# Designing a nanobody against UPF0122 protein GX060_08955

The target is UPF0122 protein GX060_08955, from a Bacillota bacterium.

Target sequence: MEHFIRVYQLFSFYGQLLTEKQRLAVEWYFGHDLSLAEIASELGISRQAVHDLLKRAEQTLTAYEEKLGLAESYARRQEQLAKLDQLLKQLRDDEADPRWQQVFALLAELSK

Starting nanobody, numbered sequentially along the chain: QVQLVETGGGSVQAGDSLTLSCAASERTFDINFAGWYRQVPGKEREPVAALSRLSRRTNYADSVEGRFTISRDNAKNTMYLRMSSLKPEDTAVYYCAAIHFSGGRPLLTYWGQGTQVTVSS

Every structure and binding outcome here is computed, and none has been measured.

## CDR2 and the target's Asp33 loop

The first design makes two changes to the binder, Ser55Gly and Thr109Asp, and predicted affinity decreases relative to the parent, meaning the best design so far. In the parent, the Ser55 backbone hydrogen-bonds to target Asp33, while Thr109 grazes target Gln9. The variant has no reliable pose, so neither change can be singled out, and both are dropped.

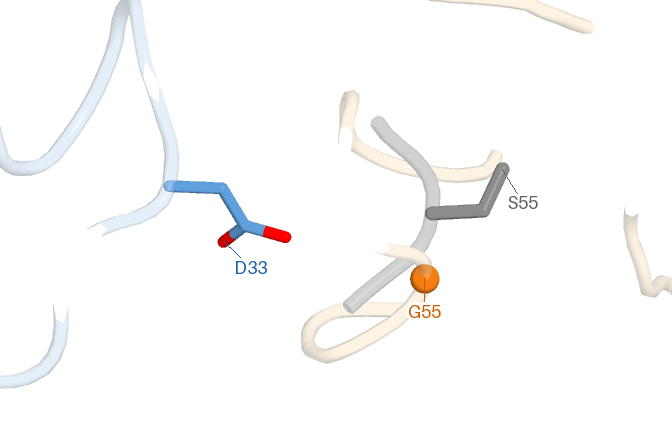
Ser55Gly beside target Asp33, with the old side chain gray, the new one orange and target residues blue. Here and below, any dashes link polar atoms that lie close in one sampled model; the discussion ignores those that don't recur across predictions.

There is reason to expect that Ser52Gln with Leu54Thr makes binding weaker. Both sit in CDR2, where Ser52 touches target Phe4 and hydrogen-bonds to Asp33, and Leu54 lies against target His32 and Asp33. Glutamine may be too long for the space serine fills, though the variant's placement is too uncertain to tell. The parent stays.

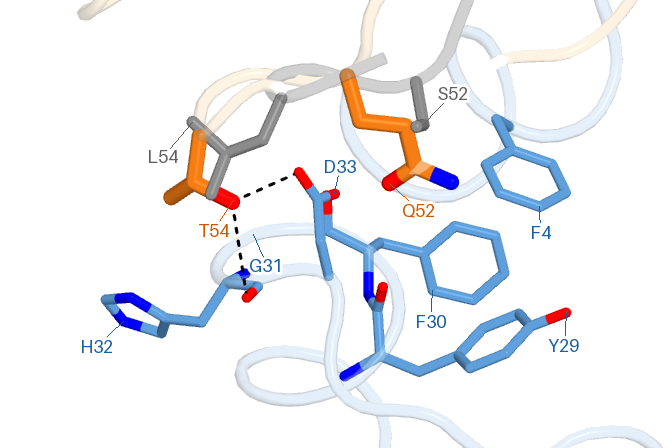
Ser52Gln and Leu54Thr, with target Phe4, His32 and Asp33.

## CDR3 and the helix around Tyr8

The Phe101Tyr and Ser102Gly variant is predicted to gain affinity. In CDR3, Phe101 touches target Tyr8 and Gly31, whereas Tyr101 lies along Tyr8, Phe11 and Ser12, plausibly a better fit to that helix. Position 102 makes no lasting contact in either form. Binder Asn59 also picks up a hydrogen bond to target Glu2. Both changes are carried forward.

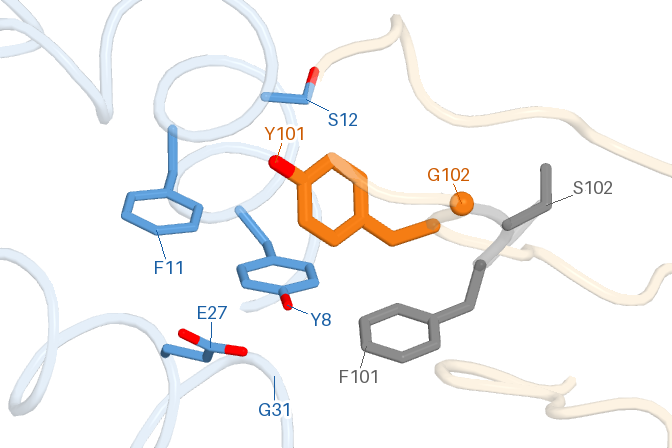
Phe101Tyr and Ser102Gly, with target Tyr8, Phe11, Ser12 and Gly31.

## The surface around target Phe4

Under Phe33Gly and Arg57Tyr, predicted binding is roughly preserved. This is surprising, because Phe33 in CDR1 covers target Phe4, Ile5 and Tyr8, while glycine only brushes Ile5. Tyr57 still touches target Asp33 but gives up arginine's salt bridge to it and the hydrogen bonds to Tyr29.

The pose shifts, and binder Arg53 finds new hydrogen bonds to target Gly31 and Asp33, which may compensate. With no net gain, the parent is retained.

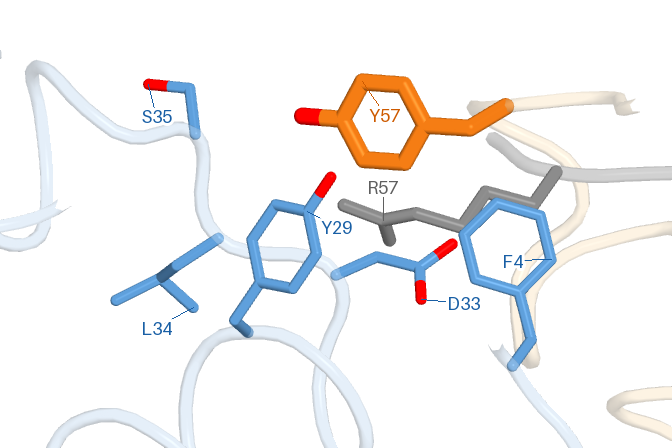
Arg57Tyr, with target Phe4, Tyr29 and Asp33.

With Asn59Lys and Arg105Gln, computed affinity decreases. The longer lysine trades asparagine's hydrogen bond to target Glu2 for one to His3, and also touches Phe4. Gln105 loses arginine's faint contact with target Ser12. Elsewhere, binder Asn32 lets go of target Gly31 and Tyr101 leaves Phe11, so the cost may be spread across the interface. Neither change is kept.

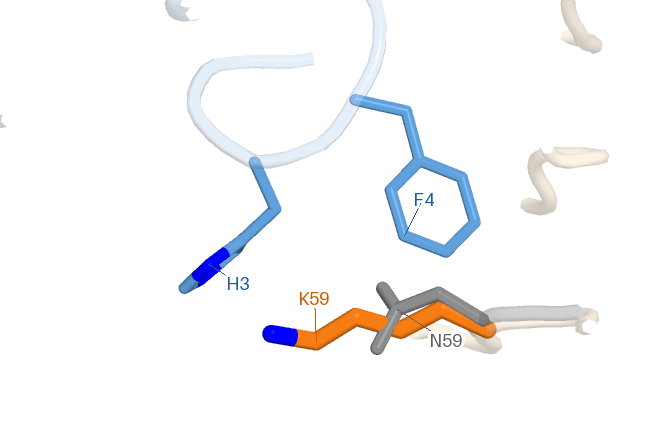
Asn59Lys near target His3 and Phe4, with the old binder laid onto the new pose.

Combining Ala34Met, Ser55Gly, Asn59Gly and Tyr101Met is expected to make binding stronger. Met101 reaches the same target residues as tyrosine (Tyr8, Phe11 and Ser12), so a flexible hydrophobic chain can apparently stand in for the ring. Gly55 keeps the backbone bond to target Asp33, which needs no side chain.

Gly59 gives up the hydrogen bond to target Glu2, and position 34 has no stable contact before or after. These contacts do not explain the gain. All four changes enter the parent, including Ser55Gly, which had fared poorly alongside Thr109Asp.

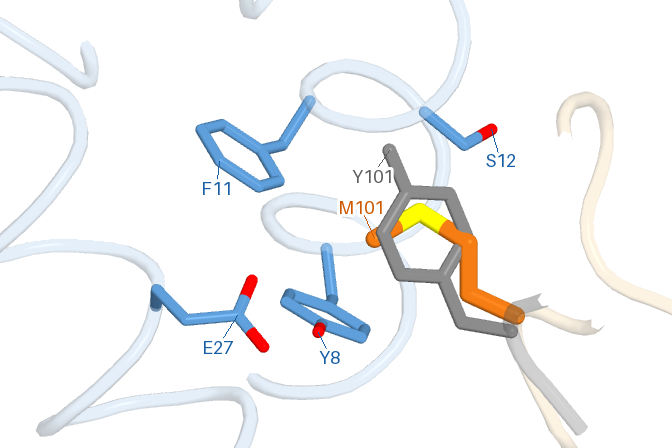
Tyr101Met, with target Tyr8, Phe11 and Ser12.

The Phe33Tyr and Arg57Lys variant is predicted to lose affinity. Tyr33 keeps phenylalanine's contacts with target Phe4, Ile5 and Tyr8 and adds hydrogen bonds to the backbone of Phe4 and Phe30. Lys57 retains arginine's salt bridge to target Asp33 and its bond to the Tyr29 backbone. Stripping water from the new hydroxyl may cost more than its bonds return, but the contacts show no clear cause. The parent stands.

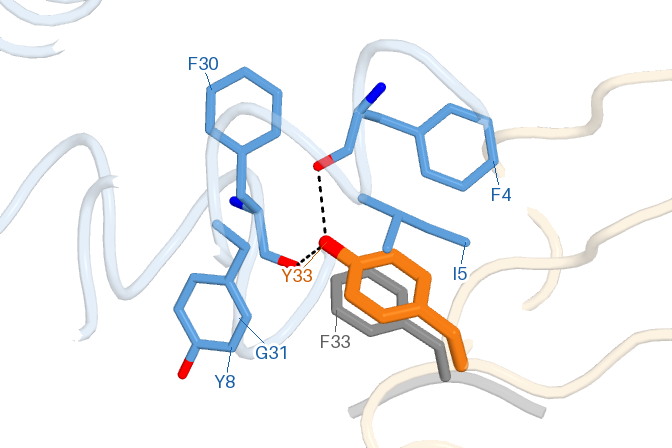
Phe33Tyr, with target Phe4, Ile5, Tyr8 and Phe30.

## CDR2 between target Phe4 and Asp33

Modelled binding under Leu51Ile and Ser52Tyr is severely impaired. Leu51 only skims target Phe4, but Ser52 sits against Asp33 and hydrogen-bonds to it. No dependable pose emerges for the variant. As with glutamine, the likely trouble is a large side chain in a small space, although Ile51 could contribute. Both changes are discarded.

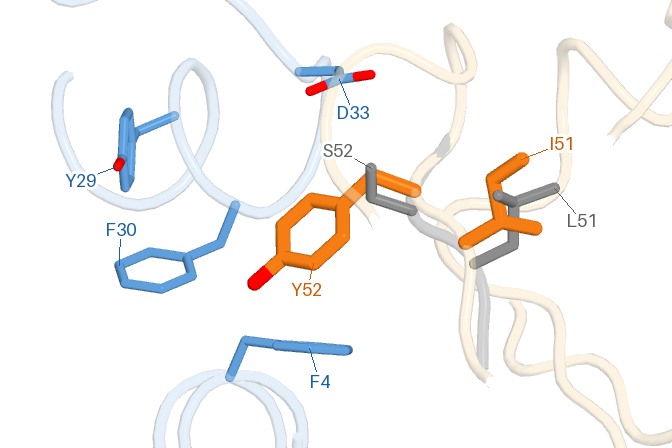
Leu51Ile and Ser52Tyr, with target Phe4, Tyr29, Phe30 and Asp33.

Predicted affinity falls steeply with Ser52Ala and Arg57Trp. Alanine still touches target Asp33 but has no hydroxyl to bond with it. Trp57 lies against target Met1, Phe4 and Ile5, keeping a backbone bond to Asp33 but losing arginine's salt bridge and its hold on Tyr29. Added contact at the target's N-terminus seems a poor exchange for both side-chain bonds to Asp33, and the parent stays.

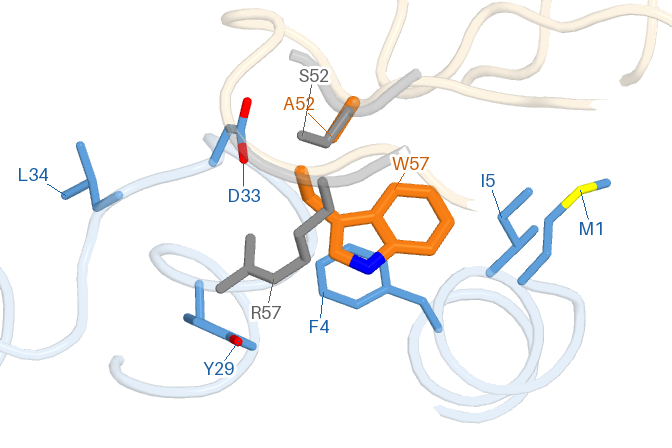
Ser52Ala and Arg57Trp, with target Met1, Phe4, Ile5, Tyr29 and Asp33.

There is reason to expect much weaker binding from Arg57Thr with Thr58Asp. The model cannot place this variant with confidence. Threonine is probably too short to span target Tyr29 and Asp33 as arginine does, and aspartate replaces a residue that just reaches target Phe4. Together they make CDR2 more negative beside an acidic target loop, a plausible penalty. The pair is set aside.

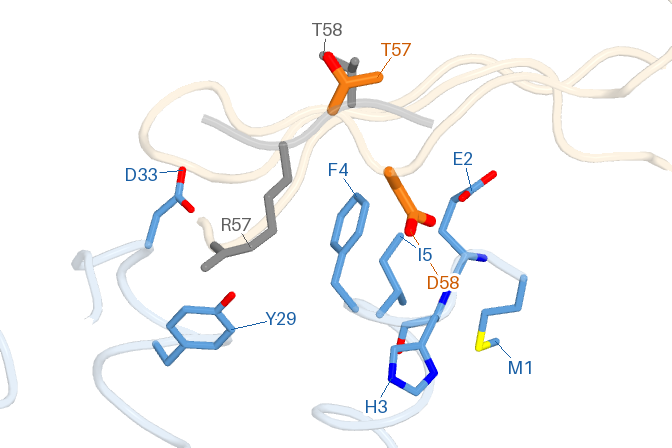
Arg57Thr and Thr58Asp laid onto the parent's pose, with target Phe4, Tyr29 and Asp33.

The Gly55Lys and Arg57Leu variant loses a great deal of predicted affinity. Leu57 touches target Phe4, Tyr29 and Phe30, but forms neither arginine's salt bridge to Asp33 nor its bond to the Tyr29 backbone. Lys55 keeps glycine's backbone bond without supplying a replacement salt bridge, and binder Arg56 loses its own backbone bond to Asp33. Moving the positive charge along the loop apparently does not preserve its role, and neither change survives.

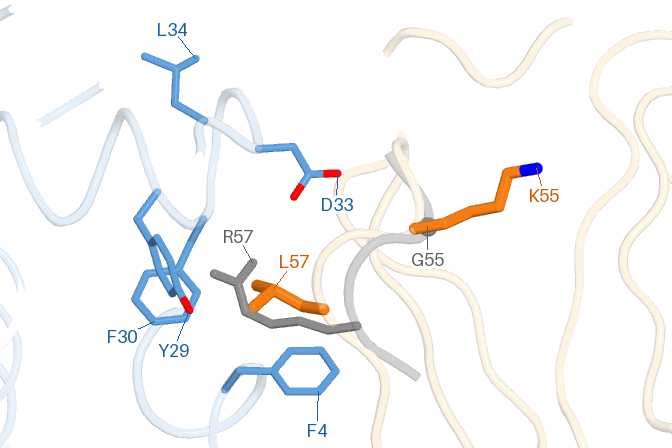
Gly55Lys and Arg57Leu, with target Phe4, Tyr29, Phe30 and Asp33.

## Across the CDR loops

Under Phe33Leu, Leu54Phe, Gly59Asp and Leu107Ala, computed binding is badly impaired. Leu33 keeps target Phe4, Ile5 and Tyr8 but misses Phe30, and Phe54 meets target Asp33 much as leucine did. Asp59 presses a charge against target Phe4, which glycine only grazed.

In CDR3, Ala107 bonds to target Ser12 through its backbone but loses leucine's contact with Tyr8 and Gln9, while binder Pro106 leaves target Tyr74. Thinner hydrophobic coverage is a reasonable suspect, though no single change is isolated. The parent stays.

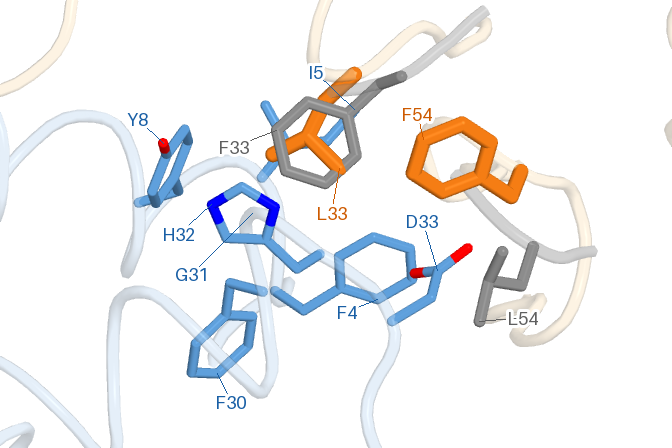
Phe33Leu and Leu54Phe, with target Phe4, Ile5, Tyr8, Phe30 and Asp33.

Expected affinity decreases sharply with Asn32Phe and Arg56His. Binder Asn32 touches target Tyr8 and hydrogen-bonds to the Gly31 backbone, and phenylalanine does neither. His56 keeps arginine's hydrogen bonds with target Asp33 but, being shorter and mostly neutral, loses the salt bridge to Glu38. Binder Met101 also slips off target Phe11 and Ser12. Any of these losses could matter, and both changes are dropped.

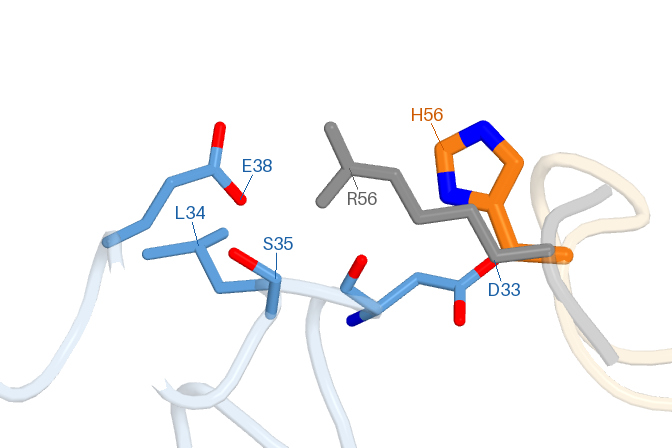
Arg56His, with target Asp33, Leu34, Ser35 and Glu38.

Arg53Ala with Thr58Ala is expected to make binding weaker. Ala53 still touches target His32, and Ala58 brushes Phe4 as threonine did, so the contacts offer no explanation. Losing a positive charge near the target's acidic residues is one possibility. The parent is retained.

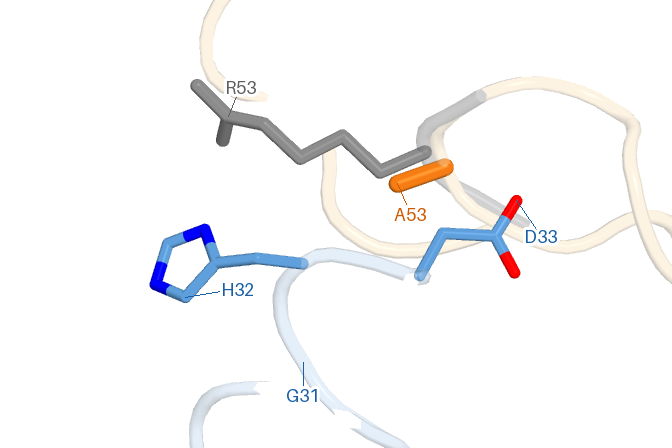
Arg53Ala, with target Gly31, His32 and Asp33.

## The binder's position 52 and the loops around it

The Ser52Leu and Gly59Thr variant is predicted to lose much of its affinity, and its pose is unresolved. Leucine adds bulk and removes the hydroxyl that bonds to target Asp33, while threonine adds a branch where glycine skims target Glu2 and Phe4. The result echoes glutamine and tyrosine at 52, though each came with a second change. This pair is not kept.

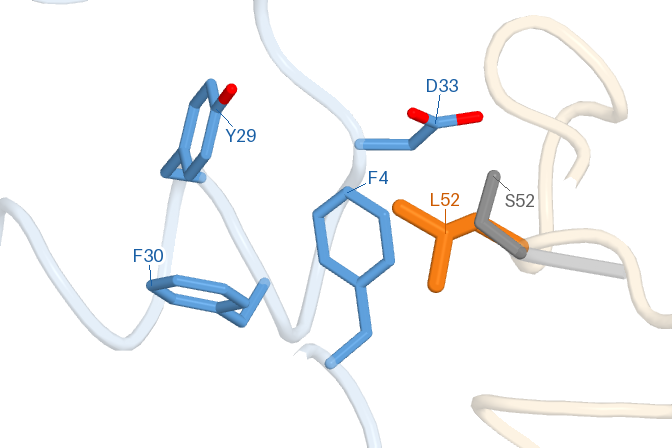
Ser52Leu, with target Phe4, Tyr29, Phe30 and Asp33.

Predicted binding under Ile31Pro and Ser52Thr is improved. Threonine keeps serine's hydrogen bond to target Asp33 and adds contact with Phe4, which binder Ala50 now touches too. An extra methyl group seems to fill the space without sacrificing the hydroxyl. Position 31 has no persistent target contact either way, but proline could stiffen CDR1 and share the credit. Both changes join the parent.

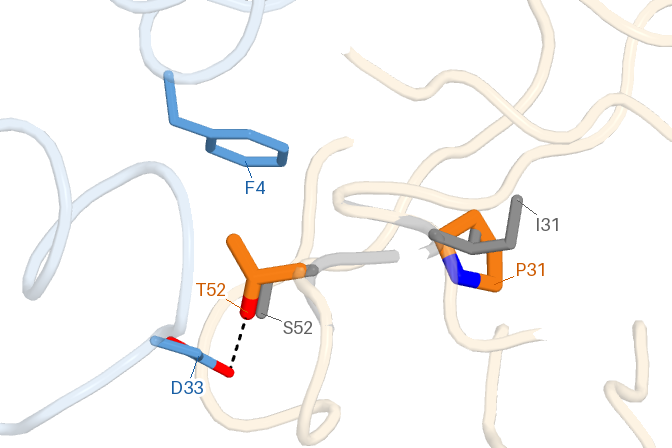
Ile31Pro and Ser52Thr, with target Phe4 and Asp33.

With Leu54Met and Gly104Asn, computed affinity is about maintained. Met54 repeats leucine's contact and backbone bond with target Asp33, suggesting that the backbone does much of the work here. Asn104 loses glycine's marginal touch on target Ser12, and binder Arg53 gains a hydrogen bond to target His32. The parent stays.

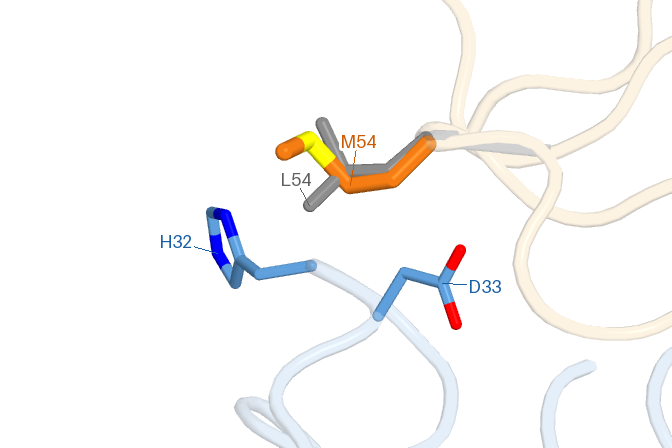
Leu54Met, with target His32 and Asp33.

There is reason to expect that Phe33Ile with Arg53Pro makes binding far weaker. Ile33 touches target Phe4, Ile5 and Tyr8, as phenylalanine does, while Pro53 contacts target Asp33 instead of arginine's partner His32. Proline removes a charge and restricts the backbone, which could strain the stretch of CDR2 that grips Asp33. Binder Glu44 also comes close to target Glu79, a possible repulsion. Neither change is adopted.

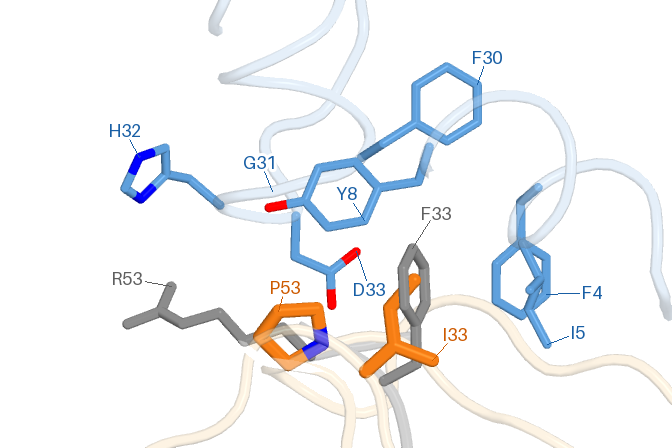
Phe33Ile and Arg53Pro, with target Phe4, Ile5, Tyr8, His32 and Asp33.

## What this target wants from a binder

The best design overall carries Ile31Pro, Ala34Met, Ser52Thr, Ser55Gly, Asn59Gly, Phe101Met and Ser102Gly. It is predicted to bind far better than the starting nanobody, with a confidently modelled interface.

Final sequence: QVQLVETGGGSVQAGDSLTLSCAASERTFDPNFMGWYRQVPGKEREPVAALTRLGRRTGYADSVEGRFTISRDNAKNTMYLRMSSLKPEDTAVYYCAAIHMGGGRPLLTYWGQGTQVTVSS

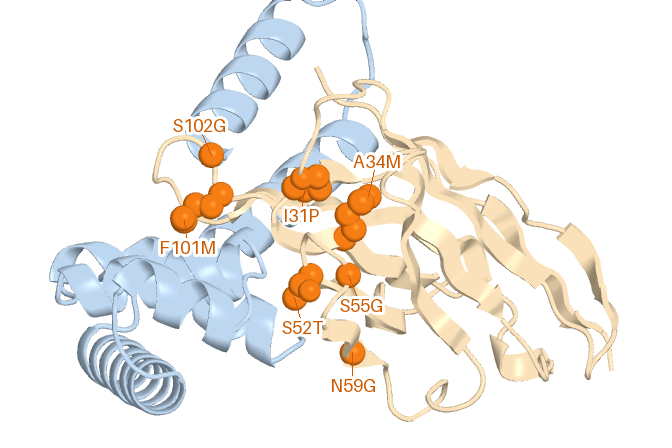
The final complex, with the target pale blue, the binder pale orange and side chains that differ from the start as orange spheres.

The predictions favor a polar grip on target Asp33 by CDR2. That means a small hydroxyl-bearing side chain at binder position 52, threonine in the best design, and backbone hydrogen bonds from positions 54 to 56. They also favor arginine at 53 beside target His32, at 56 for the salt bridge to Glu38, and at 57 for Asp33 and Tyr29.

Next to that grip, they favor hydrophobic cover for the target helix running from Phe4 to Phe13. Binder Phe33 meets Phe4, Ile5 and Tyr8, with Ile99 on Ile5. Methionine or tyrosine at 101 spans Tyr8, Phe11 and Ser12, Leu107 meets Tyr8 and Gln9, and Pro106 meets Phe13 and Tyr74. Binder Asn32 adds a hydrogen bond to the target's Gly31 backbone, and glycine is enough at 55 and 59.

The predictions argue against bulky residues at 52, proline at 53, added acids at 58 or 59, and trading away the CDR2 arginines. Phe33 and Arg57 were replaced at no apparent cost only together, in a shifted pose. Since every design combined changes, these preferences are inferences, and the ones that recur across designs deserve the most weight.